# Nanobody substitutions against a DUF2442 domain-containing protein

The target was a bacterial DUF2442 domain-containing protein.

Target sequence: MSSLRAKINNVVVGRDTLNVELADGRVITAPLTWYPTLLQATAKQLRRWKPCGAGTGIHWPDLDYHLSVEGLLRGSPEAEGVTRRLLVDL

Starting nanobody (both chains are numbered sequentially): QVQLVESGGGSVQAGGSLRLSCAASGNTDDIRTMGWFRQAPGKEREGVAALILVLGTTYYADSVKGRFTVSLDNAKNTVYLQMNSLKPEDTALYYCAASEDNIFRGVGQASKYDYWGQGTQVTVSA

Nothing was measured experimentally; all structures and binding effects are computational predictions.

## Round 1: L53I and G106S

The binder's L53, in CDR2, lay against target R15, while G106, in CDR3, grazed target D89 and L90. Per the model, L53I with G106S probably did not alter affinity, so the starting design remained the baseline. I53 kept the R15 contact, as suits a similar aliphatic side chain. New hydrogen bonds, from S106's backbone to D89's and from binder R32 to the target's G14 backbone, brought no evident benefit.

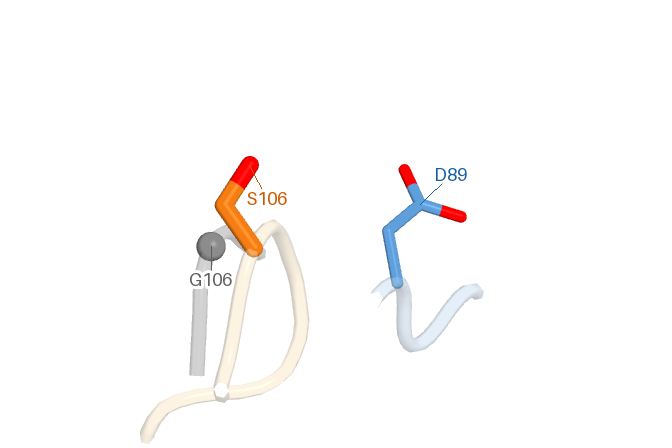
G106S beside target D89, with the old side chain gray, the new one orange and target residues blue. These views use one predicted model apiece and draw its polar contacts as dashes; the text counts only contacts that most of the models share.

## Round 2: D30I

The binder's D30, in CDR1, had no stable contact with the target. D30I likely made a better binder and became the baseline. I30 had no stable contact either, and binder R32 stopped resting against target R15. The contacts did not explain the gain.

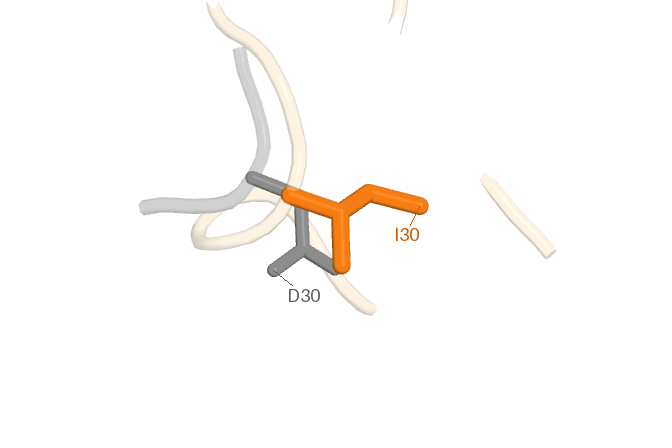
D30I, with no target residue near enough to draw.

## Round 3: L55Q

In CDR2, binder L55 only brushed target T33. The predicted binding verdict on L55Q was that it worsened, and the substitution was dropped. Q55 made fuller contact with this helical residue, but may have paid for shedding water from its polar amide without gaining a hydrogen bond.

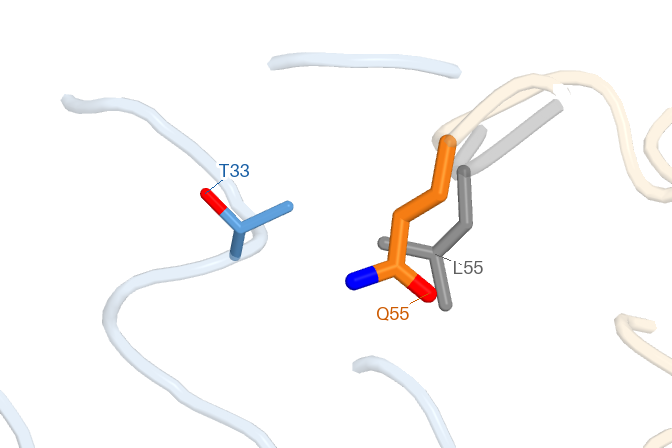
L55Q beside target T33.

## Round 4: N102K and R105S

In CDR3, binder N102 hydrogen-bonded to the backbone of target L39, and R105 skimmed target D89. With N102K and R105S present, the binder's hold was expected to loosen greatly, and neither was kept. The model could not place the variant reliably. A long, charged lysine might fail to reproduce the short amide's bond, but the two effects were not separated.

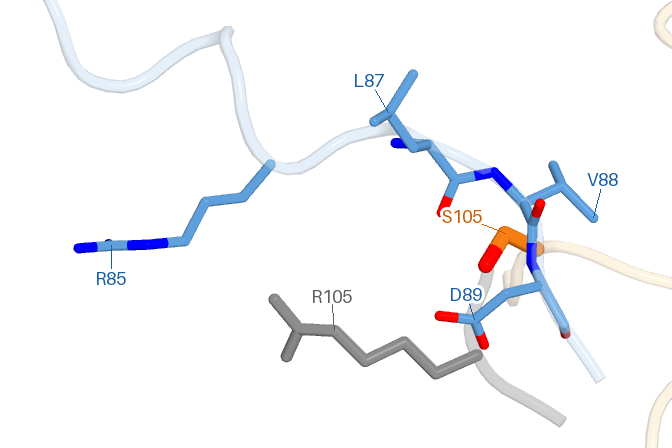
R105S laid onto the baseline's pose, near target R85, L87, V88 and D89.

## Round 5: V54I

Binder V54, in CDR2, sat against target L39. The V54I variant was predicted to bind about as well as the baseline, which stayed in place. I54 reached target L32 and T33 as well as L39. This largely nonpolar patch seemed to have room for an extra methylene without rewarding it.

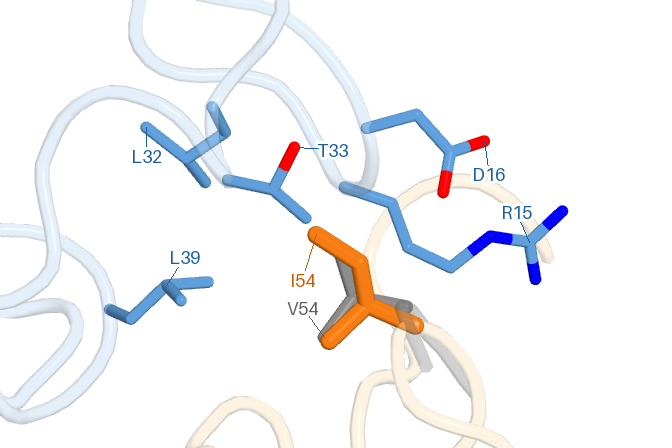
V54I among target L32, T33 and L39.

## Round 6: I31L and N102S

The backbone of binder I31, in CDR1, hydrogen-bonded to target R15, and N102 bonded to the target's L39 backbone. For I31L with N102S, the computed call was greatly weakened binding, and the pair was discarded. Both bonds gave way to glancing contacts. Serine may have been too short, and leucine's different branching may have shifted CDR1; either could have contributed.

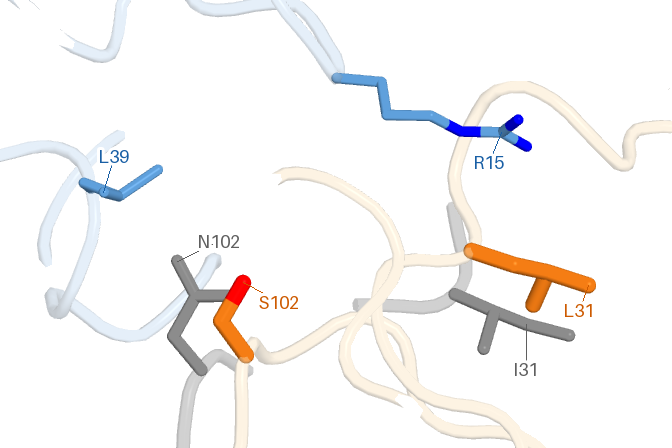
N102S and I31L with target L39 and R15.

## Round 7: I103Y

Binder I103, in CDR3, lightly touched target V88. Per the model, I103Y probably lowered affinity, so it was not kept. Y103 found no lasting target contact. The lost touch was a thin explanation, and the bulky ring may instead have disturbed the loop.

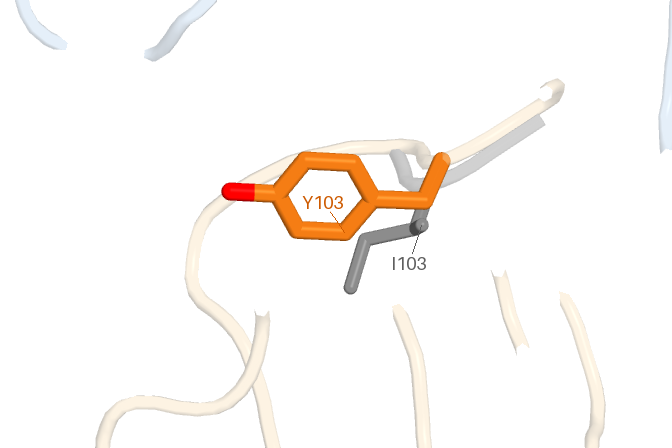
I103Y, with no target residue near enough to draw.

## Round 8: L53I and F104I

Binder L53 lay against target R15. F104, in CDR3, nestled against target L39, Q40 and L86 and shared a backbone hydrogen bond with D89. L53I with F104I likely made a poorer binder, and the baseline stood. I53 still met R15, while I104 lost L39 but kept the other contacts. Since L53I had been tolerated in round 1, the likelier cause was that isoleucine filled less space than the ring at 104.

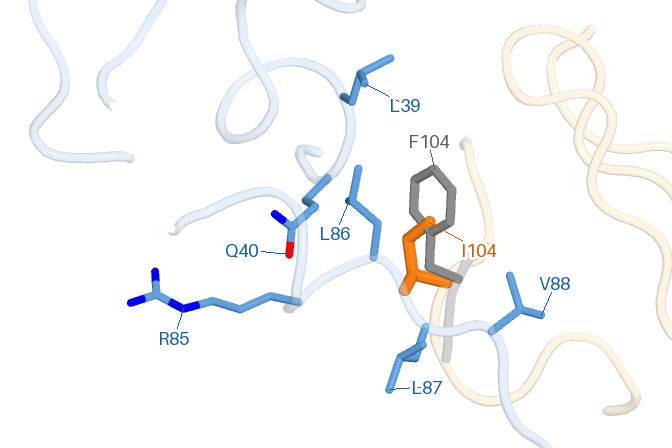
F104I near target L39, Q40 and L86.

## Round 9: D29Y and F104W

Binder D29, in CDR1, grazed target R15, while F104 contacted target L39, Q40, L86 and D89. The predicted verdict on D29Y with F104W was improved binding, and both entered the baseline.

Y29 still only grazed R15. W104 kept Q40 and L86, lost the D89 bond and hydrogen-bonded to the L39 backbone, while binder L55 settled against target T33. Tryptophan offers a broad ring plus an NH donor, which plausibly suited this site, although neither substitution was tested alone.

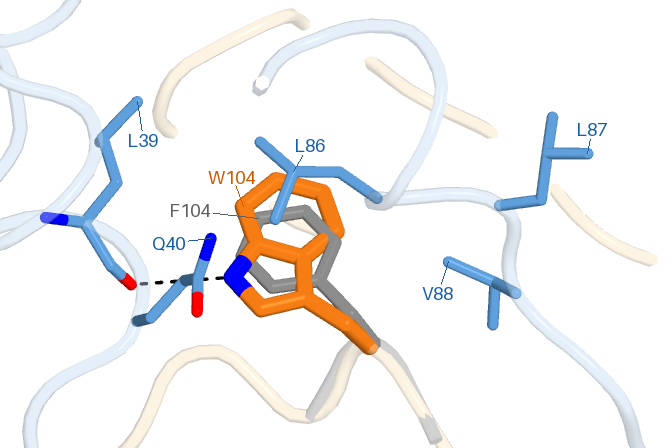
F104W near target L39, Q40 and L86.

## Round 10: R32E and D101H

Binder R32, in CDR1, hydrogen-bonded to the backbone of target V13. D101, in CDR3, rested on target T42 and bonded to the A43 backbone. With R32E and D101H, the hold was expected to loosen sharply, and both were dropped. No dependable binding arrangement emerged. Glutamate cannot replace arginine as a hydrogen-bond donor, and histidine lacks aspartate's compact carboxylate, so either might have removed an anchor.

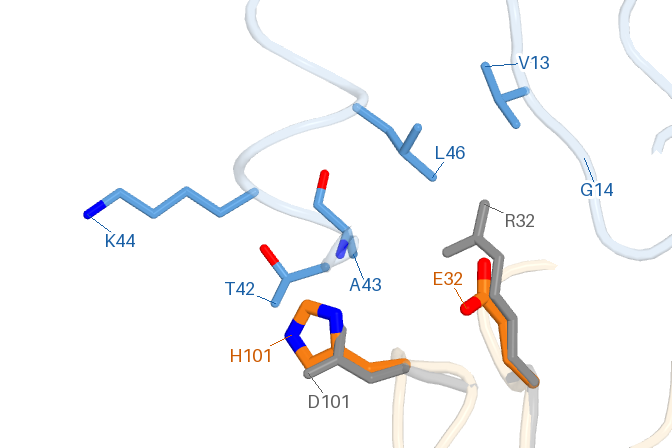
R32E and D101H laid onto the baseline's pose, near target V13, G14, T42 and A43.

## Round 11: R32F and W104F

Binder R32 bonded to the target's V13 backbone, while W104 bonded to its L39 backbone and lay against Q40 and L86. The R32F and W104F variant was predicted to bind far more weakly than the baseline and was set aside. Its position on the target was uncertain. Both substitutions removed hydrogen-bond donors, but earlier baselines had accommodated F104, which cast more suspicion on R32F.

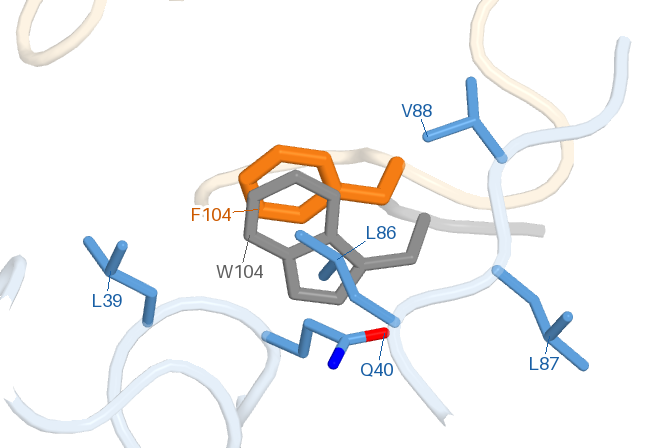
W104F near target L39, Q40 and L86.

## Round 12: L53I

Binder L53 still leaned on target R15. For L53I alone, the computed call was essentially unchanged binding, and the baseline kept leucine. I53 preserved the contact, although the backbones of binder T28 and I31 lost their hydrogen bonds to R15. Either isomer apparently served against the arginine, and those CDR1 bonds seemed dispensable here.

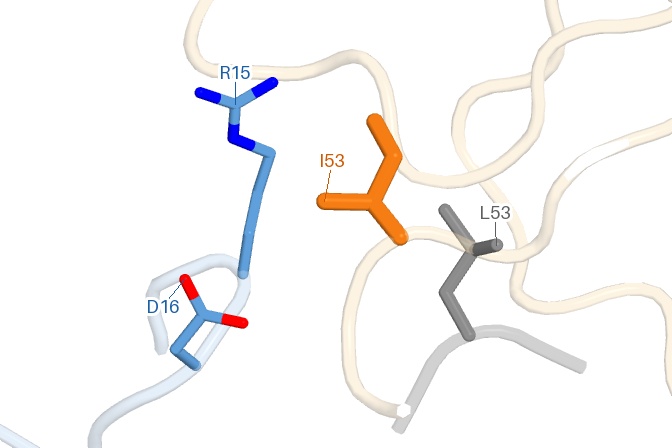
L53I beside target R15 and D16.

## Round 13: N102G

Binder N102 hydrogen-bonded to the target's L39 backbone. Per the model, N102G probably lowered affinity drastically, and it was not adopted. The variant could not be placed with confidence. Glycine removes the amide and adds flexibility, so it may have cost both the bond and the loop's shape. This isolated change suggested that losing N102 could also have sufficed to explain rounds 4 and 6.

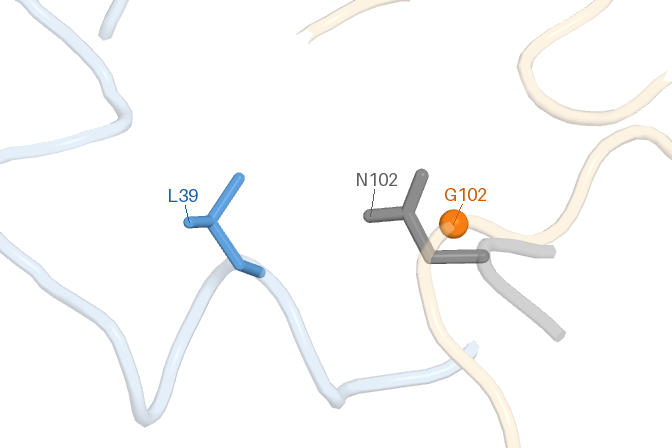
N102G beside target L39.

## Round 14: E100H

Binder E100, in CDR3, formed a salt bridge with R47 on a target helix. E100H likely made a much poorer binder and was dropped. H100 merely brushed target A43, and a new bond from binder R32 to the target's G14 backbone did not compensate. Histidine has no negative charge to pair with arginine, which probably accounted for the loss.

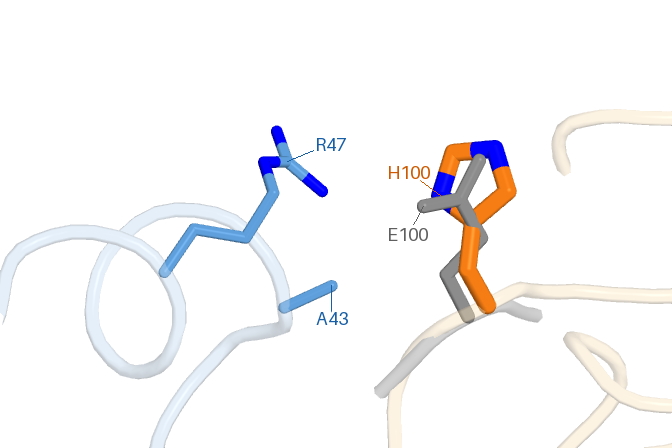
E100H near target A43 and R47.

## Round 15: Y29T and I103L

Binder Y29 skimmed target R15, and I103 by then had no persistent target contact. The predicted verdict on Y29T with I103L was steady, leaving the baseline unchanged. T29 also skimmed R15, and L103 stayed clear of the target. The ring at 29 thus seemed inessential, which hinted that W104 had mattered more in round 9.

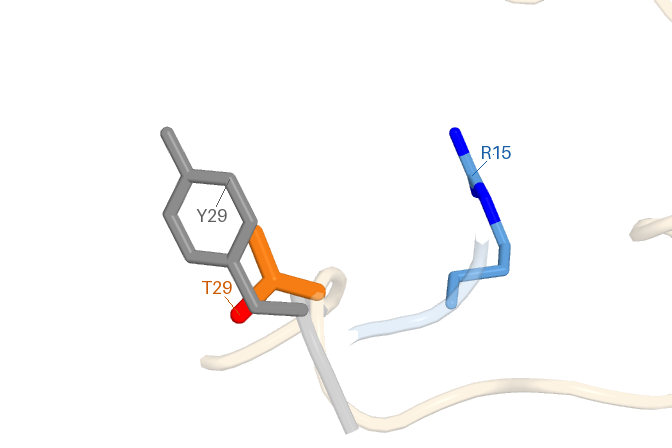
Y29T beside target R15.

## Round 16: L53H

Binder L53 rested against R15 in a target loop. With L53H present, the hold was expected to tighten, and this variant became the baseline.

H53 kept the R15 contact and added a hydrogen bond to neighboring D16. Binder R32 gained a bond to the target's G14 backbone, while T28 lost its bond to R15 and W104 lost contact with L86. Unlike leucine or isoleucine, an imidazole can both lie against arginine and donate a hydrogen bond to aspartate, which probably explained the gain.

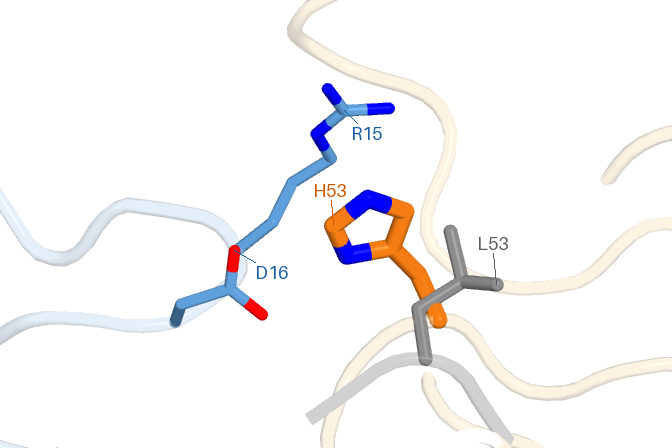
L53H beside target R15 and D16.

## Round 17: R32Y and D101A

Binder R32 bonded to the backbones of target V13 and G14, while D101 touched target T42 and bonded to the A43 backbone. The R32Y and D101A variant was predicted to bind far more weakly than the baseline and was discarded. It had no trustworthy placement. Tyrosine lacks arginine's flexible, charged donor group and alanine's side chain cannot hydrogen-bond, but their shares of the loss remained unknown.

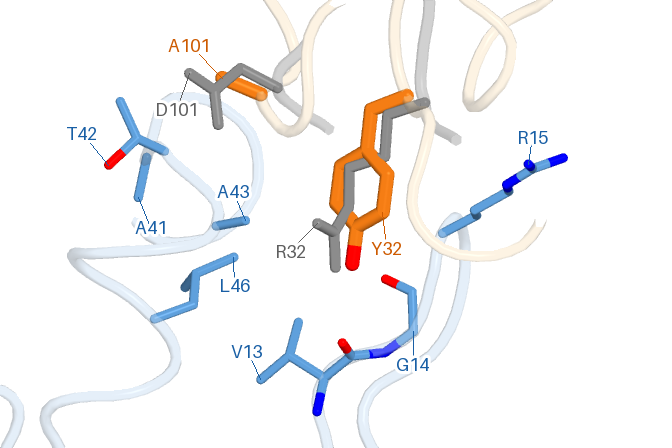
R32Y and D101A laid onto the baseline's pose, near target V13, G14, T42 and A43.

## Final design

The best design carried D29Y, D30I, L53H and F104W. It was predicted to bind far better than the starting nanobody, with moderate confidence in the modelled interface.

Final sequence: QVQLVESGGGSVQAGGSLRLSCAASGNTYIIRTMGWFRQAPGKEREGVAALIHVLGTTYYADSVKGRFTVSLDNAKNTVYLQMNSLKPEDTALYYCAASEDNIWRGVGQASKYDYWGQGTQVTVSA

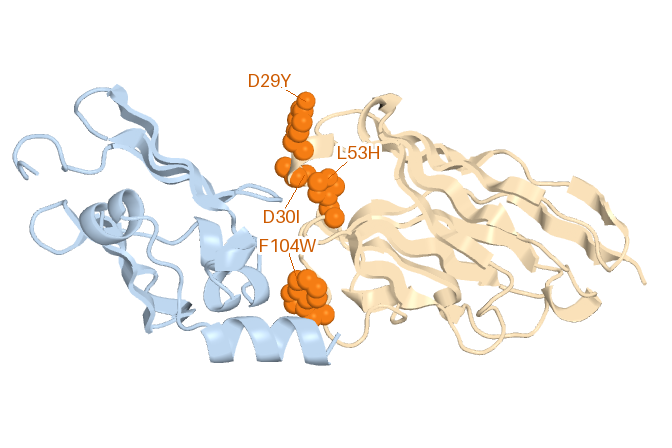
The final complex, with the target pale blue, the binder pale orange and the substituted side chains as orange spheres.

## What the target wants from a binder

Along the target's L39 to R47 stretch, the predictions favored a precisely polar CDR3: E100 to pair with R47, and N102 to bond with the L39 backbone. Position 104 did best with a large aromatic residue, apparently tryptophan, which bonded to L39 and lay against Q40 and, in the final design, L90.

At the target's V13 to D16 segment, they favored binder H53, which engaged both R15 and D16. Binder R32, bonding to V13 and G14, also appeared worth keeping, as did D101 at T42 and A43, though neither was changed alone. Aliphatic residues at binder 54 and 55 suited target L39 and T33, and I30 helped for reasons the contacts did not reveal.

The predictions disfavored replacing N102 or neutralizing E100, as well as glutamine at 55, tyrosine at 103 and probably isoleucine at 104. Extra contact alone, as with V54I and L55Q, did not improve predicted binding.